# Exploring replacements in a nanobody against FliS

The target is the flagellar protein FliS from Clostridia.

Target sequence: MYNQTSNAYQVYRDNEVLMASRGKLLVMLYEGAMKFLRYAQLSIDDKNYEEANKYFQKTQDIISELMVTLNMDFEVSKGLYSLYDYMKYRLVQANIKKDKEMIDEVYKMLSELKETWEKAMTMI

Starting nanobody, numbered sequentially rather than by an antibody scheme: QVQLQESGGGLVQAGGSLRLSCAVSGISISLYRMYWYRQAPGKQRELVAIISVLGLKIYADSAKGRFTISRDNTKNTVYLQMDNLKPEDTAVYYCNAERGSLDYWGQGTQVTVSS

Predicted structure:
Amino acid sequence: MYNQTSNAYQVYRDNEVLMASRGKLLVMLYEGAMKFLRYAQLSIDDKNYEEANKYFQKTQDIISELMVTLNMDFEVSKGLYSLYDYMKYRLVQANIKKDKEMIDEVYKMLSELKETWEKAMTMI
Amino acid sequence: QVQLQESGGGLVQAGGSLRLSCAVSGISISLYRMYWYRQAPGKQRELVAIISVLGLKIYADSAKGRFTISRDNTKNTVYLQMDNLKPEDTAVYYCNAERGSLDYWGQGTQVTVSS
Repeated sequence: MYNQTSNAYQVYRDNEVLMASRGKLLVMLYEGAMKFLRYAQLSIDDKNYEEANKYFQKTQDIISELMVTLNMDFEVSKGLYSLYDYMKYRLVQANIKKDKEMIDEVYKMLSELKETWEKAMTMI
Repeated sequence: QVQLQESGGGLVQAGGSLRLSCAVSGISISLYRMYWYRQAPGKQRELVAIISVLGLKIYADSAKGRFTISRDNTKNTVYLQMDNLKPEDTAVYYCNAERGSLDYWGQGTQVTVSS
């Protein structure tokens, strides 16, 4: 299987590599969470609520990992930690109600964060 | 008639501080990713900082720990607080608002840091 980190070294420099690796990891986590949210929506459409619960849990696990990563960057983290905490709360409510619009809300938040990192990586 | 107007630049000694402001009219900055870029003579324009719609802040390595981007949506204004300035920070600083294909730039403000 082709390794994504190998491609990142095409424009290698010490500081750019460190920034690119951090941003790339975050983008992969955001993409994974967004994918699982779409799977949760599809599962709800199929009335497969056991499968929907599985994808909600997988998403929650990714958001928890994002929150752990943030605690190491204190000043920037405070607002973003609250945002991730809100996402976890909304996804609990979305799962209880099987509400695809609440899923879309969180999906859009994750997309905005992902896109911001993508823009940063192309401009650094 | 979108207008981004930077201010707060000037001449400062090394170790000093400046606060840049970017006053925006014609759009609501609350809907845009806001950026600071800089360009020194003979060099390519480089990113300094981004603030996302959701408040995520990302800094170039050269700016980390010394510069702070912020926004005040009620004043429709973005700021760059620059502390512990160095001669290599000398550049024209540009404010940029971006949302998908929409992309607006200010005219720039000169920052000169003397040794």

Every structure and binding outcome here comes from computation, not experiment.

## Y35->H

Is Y35->H predicted to be a help, a hindrance, or neither for binding? A help. In the binder's CDR1, tyrosine only grazes target K119, whereas the smaller histidine rests against it.

The pose also shifts. Binder L47 and I50 reach target K119, and I50 meets target M123. Binder L56 leaves target L113, and both it and binder I58 leave target T116. The gain may reflect this resettling as much as the histidine itself. H35 joins the baseline, the best design so far.

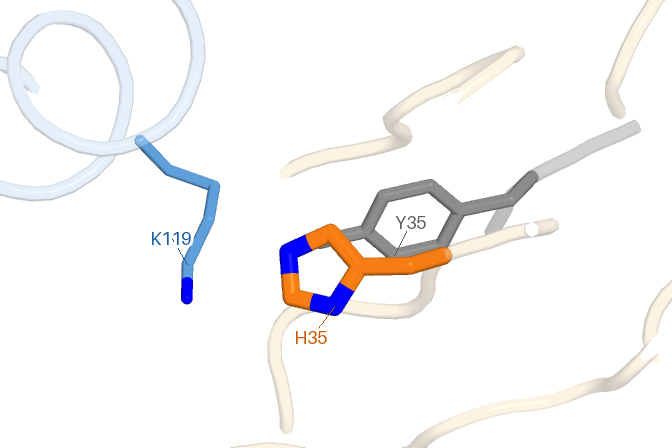
Y35->H beside target K119, with the old side chain gray, the new one orange and the target blue. Here and below, any dashes link polar atoms that lie close in one sampled model; the discussion ignores those that don't recur across predictions.

## S52->R

How is binding expected to compare with the baseline after S52->R? Likely much impaired. The small CDR2 serine lies against target T116, and with arginine no reliable pose emerges. Target E112 offers an opposite charge nearby, but there is probably too little room for so long a side chain. Serine stays.

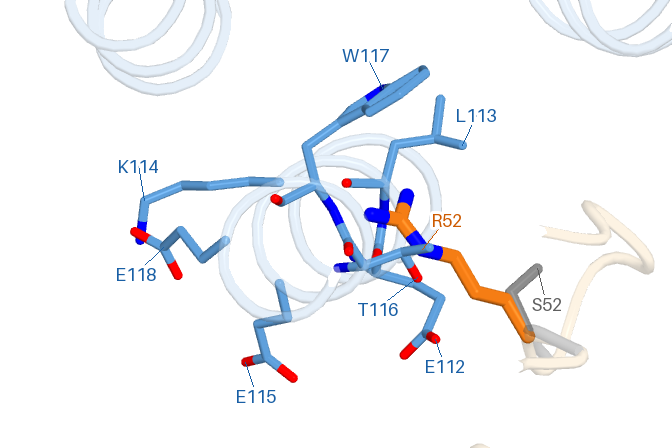
S52->R laid onto the earlier pose, along target E112 through E118.

## S52->L/V53->F

Is predicted binding worse or better with S52->L/V53->F? Far worse. In the baseline, these CDR2 neighbors touch target T116 and E112, respectively. Making both large and hydrophobic leaves no convincing complex. Crowding is plausible, though neither replacement can be blamed alone, and both are dropped.

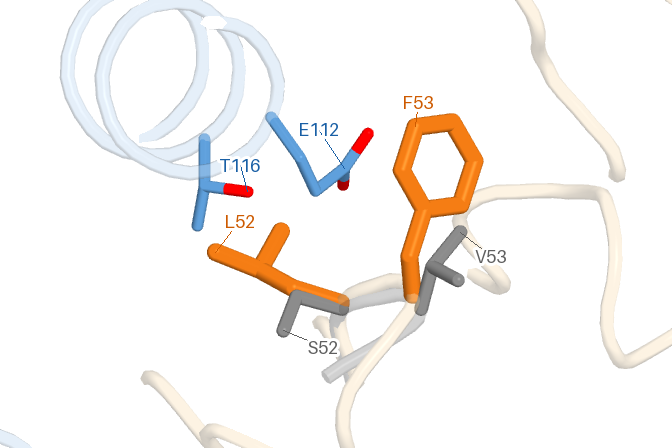
S52->L/V53->F laid onto the earlier pose, near target E112 and T116.

## L54->T

Does L54->T hurt or help modelled binding? It hurts badly. This CDR2 leucine nestles among target L83, M109, E112 and L113, a mostly hydrophobic patch. With threonine, the nanobody adopts a different pose, in which the new residue touches target Y81 and D85 and hydrogen bonds to D85. Those polar contacts apparently cannot make up for leaving the patch, so leucine remains.

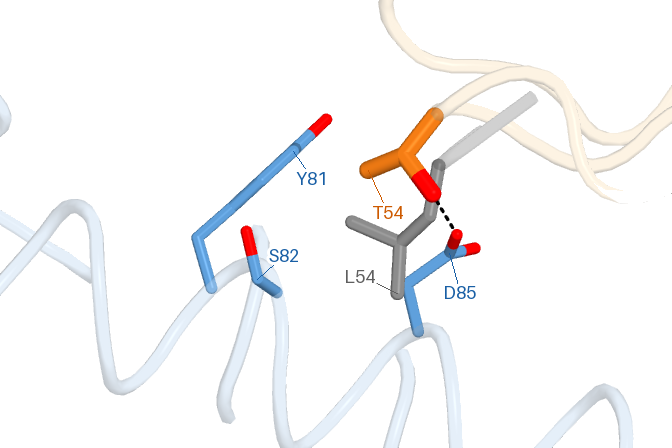
L54->T near target Y81, S82 and D85, with the old binder laid onto the new pose.

## L54->V

Would you expect L54->V to make a better or a worse binder? A far worse one, by prediction. Valine still reaches target L83, M109 and L113 but loses E112, while binder L56 regains target L113. Hydrophobic character alone seems insufficient: valine is shorter and branches closer to the backbone, so it may fill the site less well. The baseline holds.

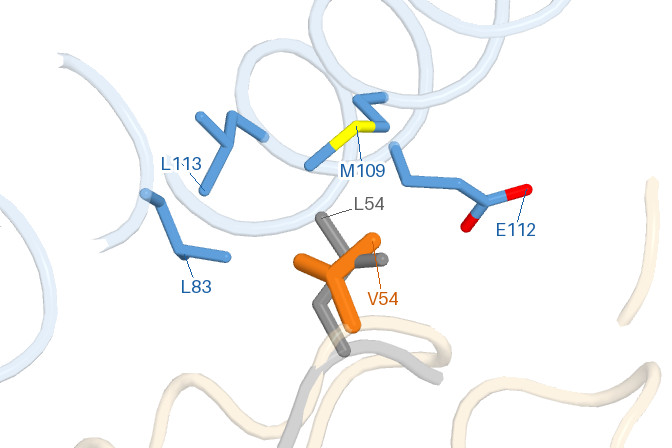
L54->V among target L83, M109, E112 and L113.

## L54->R

What is the computed verdict on L54->R: help, hindrance, or neither? A major hindrance. Leucine's fit against target L83, M109, E112 and L113 gives way to an uncertain pose. Arginine has ample reach, but placing its charge among hydrophobic side chains is probably costly. It is discarded.

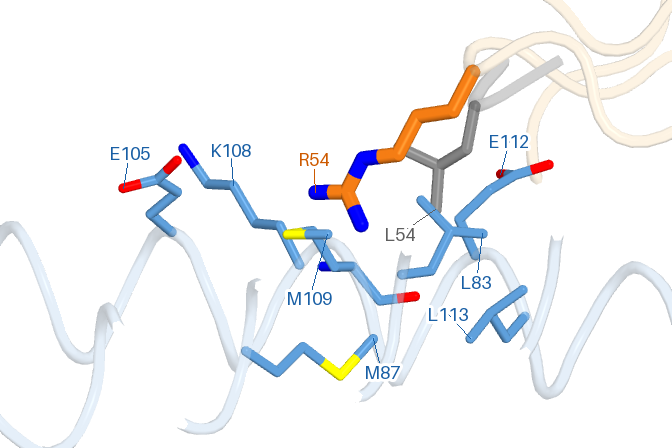
L54->R laid onto the earlier pose, with target residues including L83, M109, E112 and L113.

## V53->S

Where does V53->S leave expected binding relative to the baseline? Likely improved. The CDR2 valine presses against target E112, while serine scarcely brushes it, so added contact does not explain the gain. A small polar group may simply be a better neighbor for a charged glutamate. The baseline now carries H35 and S53.

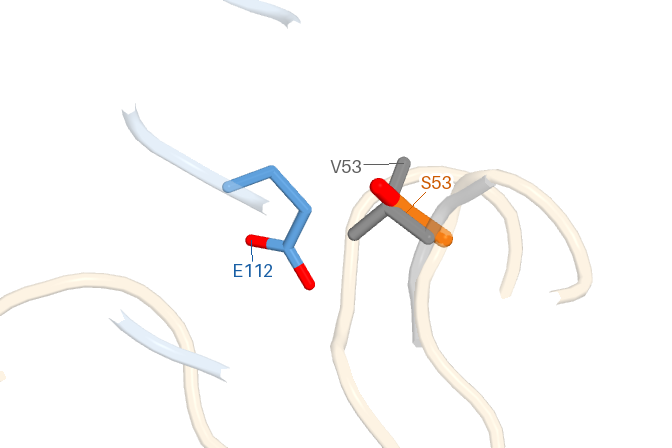
V53->S beside target E112.

## I50->Y

Does modelled binding get worse or better with I50->Y? Much worse. This CDR2 isoleucine sits against target K119, A120 and M123, and the tyrosine variant has no dependable pose. A long, rigid ring may not fit so close to the target helix. Isoleucine is retained.

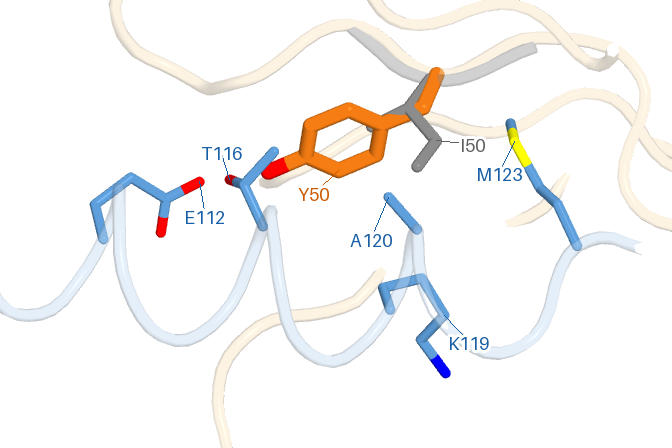
I50->Y laid onto the earlier pose, with target residues including K119, A120 and M123.

## S52->N

Is S52->N predicted to hurt or help? Neither. Binder S52 now touches target E112. Asparagine keeps that contact and adds packing and a hydrogen bond to target T116, while binder A60 meets target M123. The extra contacts bring no clear advantage, perhaps because burying an amide costs it favorable interactions with water. The baseline keeps serine.

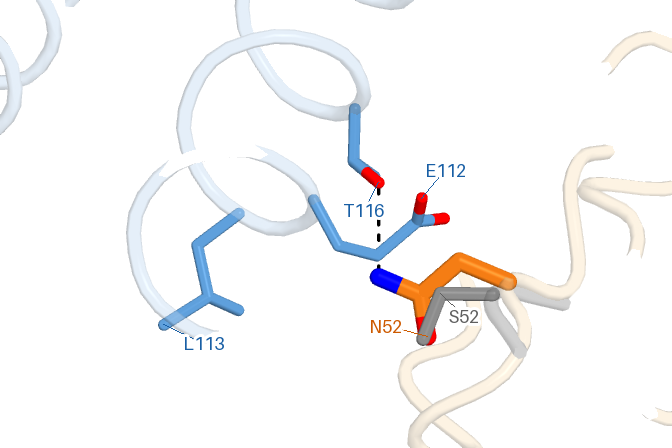
S52->N near target E112, L113 and T116.

## S52->T

Does S52->T yield a better or a worse predicted binder? A much worse one. Threonine keeps target E112 and adds T116. Binder I50 also reaches target T116, binder S53 hydrogen bonds to target E112, and binder L56 meets target G79.

However, binder R33 loses its salt bridge to target E112, and binder L54 loses target E112 and L113. The added methyl group may nudge the loops away from interactions worth more than those gained. Threonine is set aside.

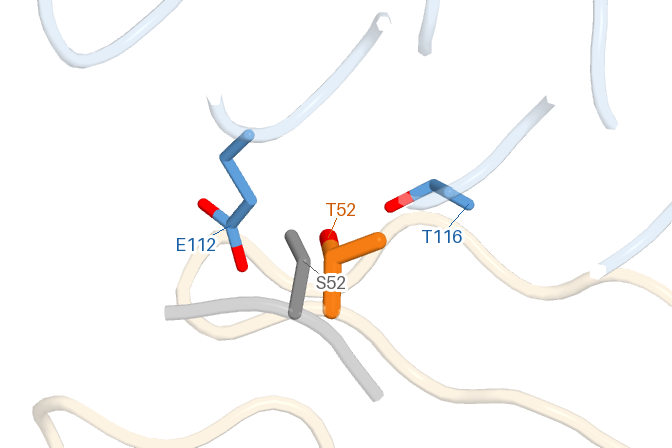
S52->T beside target E112 and T116.

## R33->Y

Would you call R33->Y a help, a hindrance, or neither? A severe hindrance, as modelled. The CDR1 arginine forms salt bridges with target E112 and E115 and lies against E115 and T116. Tyrosine gives no trustworthy pose, plausibly because a neutral ring cannot replace that charge pairing. Arginine stays.

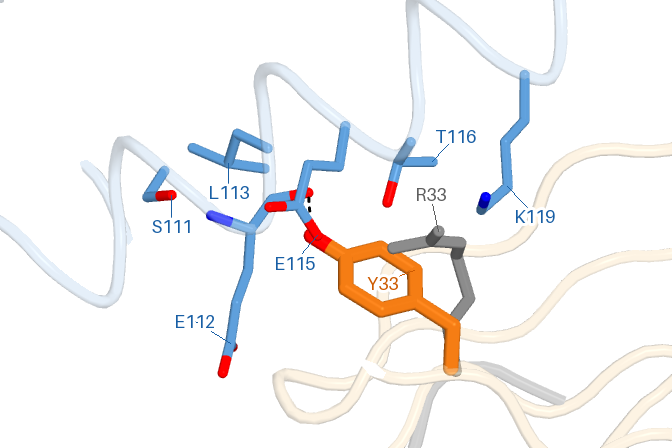
R33->Y with target residues including E112, E115 and T116.

## S52->H

What is the expected binding outcome of S52->H against the baseline? Likely greatly impaired. Serine fits beside target E112, but with histidine the nanobody cannot be placed with confidence. The ring may be too bulky for this part of CDR2, and it is not kept.

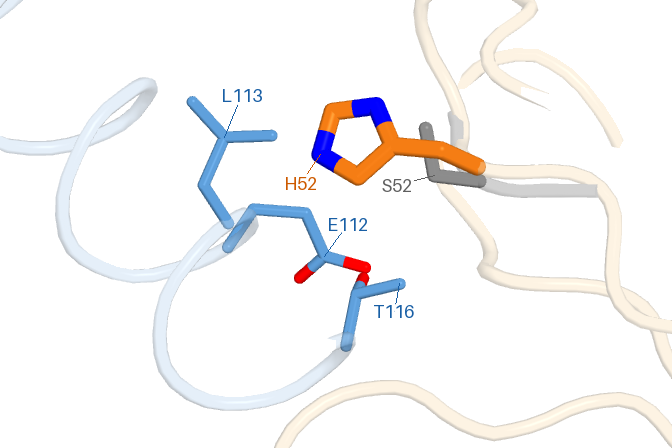
S52->H near target E112, L113 and T116.

## L54->T with S53 present

Is predicted binding worse or better with L54->T now that the binder carries S53? Far worse. This time no credible pose replaces leucine's packing against target L83, M109, E112 and L113. A short polar side chain seems a poor match for that patch with either neighbor. The baseline is unchanged.

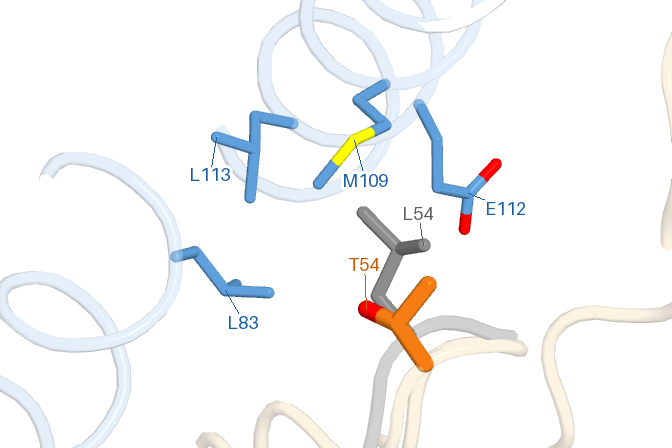
L54->T laid onto the earlier pose, among target L83, M109, E112 and L113.

## S52->Y

Should we expect S52->Y to hurt or help? It hurts predicted binding sharply. Tyrosine has a hydroxyl, like the serine that touches target E112, but carries it on a large ring, and no reliable complex results. As with arginine and histidine here, limited space is the likely cause. Serine remains.

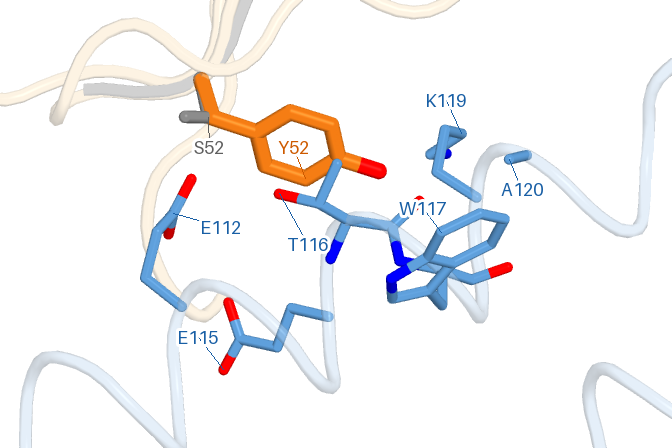
S52->Y laid onto the earlier pose, with target residues including E112, T116 and W117.

## L54->N

Is the nanobody a better or a worse binder with L54->N? A far worse one, according to the prediction. Asparagine roughly shares leucine's shape, yet leaves the pose unresolved. Its polar amide probably suits target L83, M109 and L113 poorly, suggesting that this site needs hydrophobicity as well as shape. Leucine is kept.

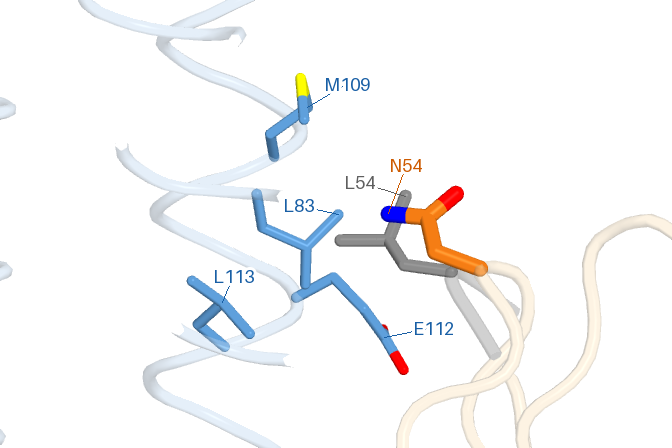
L54->N laid onto the earlier pose, among target L83, M109, E112 and L113.

## H35->Y/S52->N

What is your verdict on H35->Y/S52->N: help, hindrance, or neither? A predicted help. The restored CDR1 tyrosine rests against target K119, as histidine does. In CDR2, asparagine keeps serine's contact with target E112 and adds packing and a hydrogen bond to T116. Target E112 also gains packing from binder R33 and a hydrogen bond from binder S53.

Since S52->N alone makes little difference to the same baseline, tyrosine appears preferable once N52 and S53 are present, although histidine wins in the first step. A residue's value can depend on its neighbors. Both replacements enter the baseline.

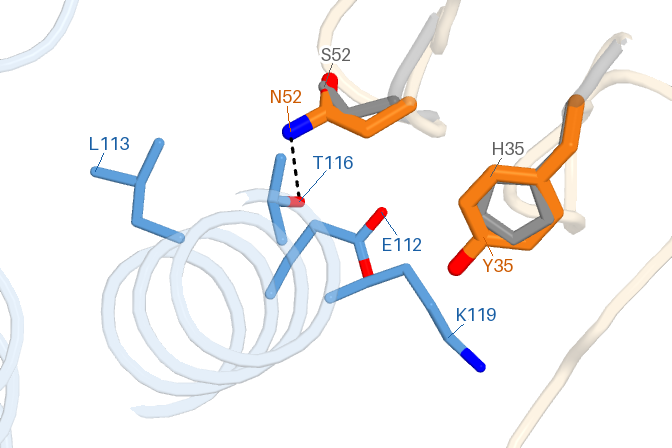
H35->Y/S52->N with target E112, L113, T116 and K119.

## L31->N

How should binding with L31->N compare with the baseline? It is predicted to be about the same. Neither side chain at this CDR1 position makes lasting contact with the target, which probably explains the indifference. The replacement is not carried forward.

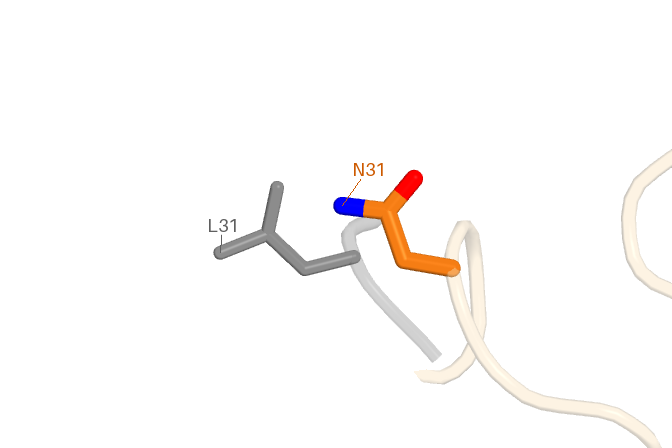
L31->N, with no target residue close enough to be drawn.

## R33->N

Is computed binding worse or better with R33->N? Worse. Arginine's salt bridges to target E112 and E115, and its packing against them and T116, shrink to a hydrogen bond with E112. That glutamate also loses its packing with binder N52 and its backbone hydrogen bond with binder S53. Asparagine seems to lack the charge and reach for this CDR1 position, so arginine stays.

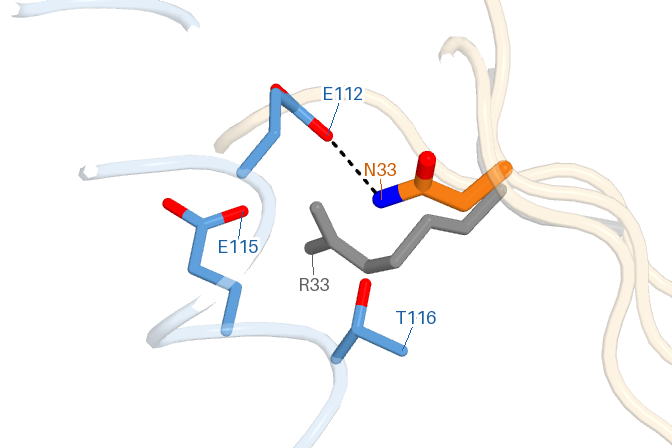
R33->N near target E112, E115 and T116.

## The final design and what FliS asks of a binder

The best design comes from the H35->Y/S52->N step. With Y35 restored, it differs from the start only by S52->N/V53->S, yet it is predicted to bind far better, with a confidently modelled interface.

Final sequence: QVQLQESGGGLVQAGGSLRLSCAVSGISISLYRMYWYRQAPGKQRELVAIINSLGLKIYADSAKGRFTISRDNTKNTVYLQMDNLKPEDTAVYYCNAERGSLDYWGQGTQVTVSS

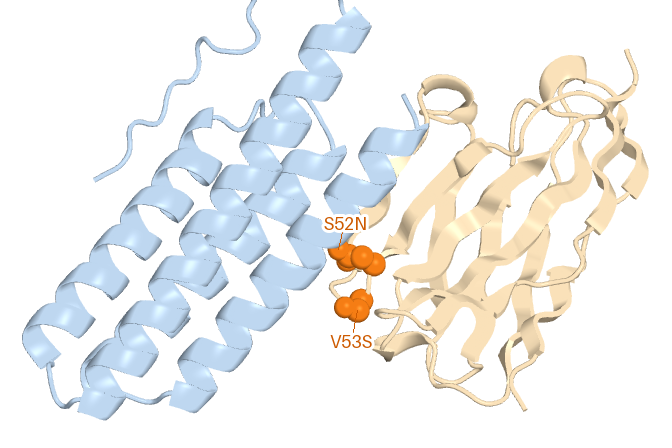
The whole final complex, with the target pale blue, the binder pale orange and the side chains that differ from the start as orange spheres.

On this helical surface, the predictions favor charge pairing beside closely fitted hydrophobic packing. Binder position 33 does best as arginine, bridging target E112 and E115. Binder position 54 does best as leucine, against target L83, M109 and L113, and position 50 prefers isoleucine to tyrosine against target K119, A120 and M123.

Compact polar residues are favored at binder positions 52 and 53, where N52 hydrogen bonds to target T116 and S53 to target E112. In their company, binder Y35 is preferred against target K119.

Other modelled contacts go untested by replacement. Binder L47 and I58 together cover target W117, K119, A120 and M123, binder L56 lies against target V76, G79 and L80, and binder E98 forms a salt bridge with target K119.

The predictions argue against removing the binder's charge at 33, placing a bulky ring at 50, using rings, long side chains or threonine at 52, and making 54 shorter, polar or charged. They also favor judging replacements in combination, since extra contacts alone do not ensure a better design.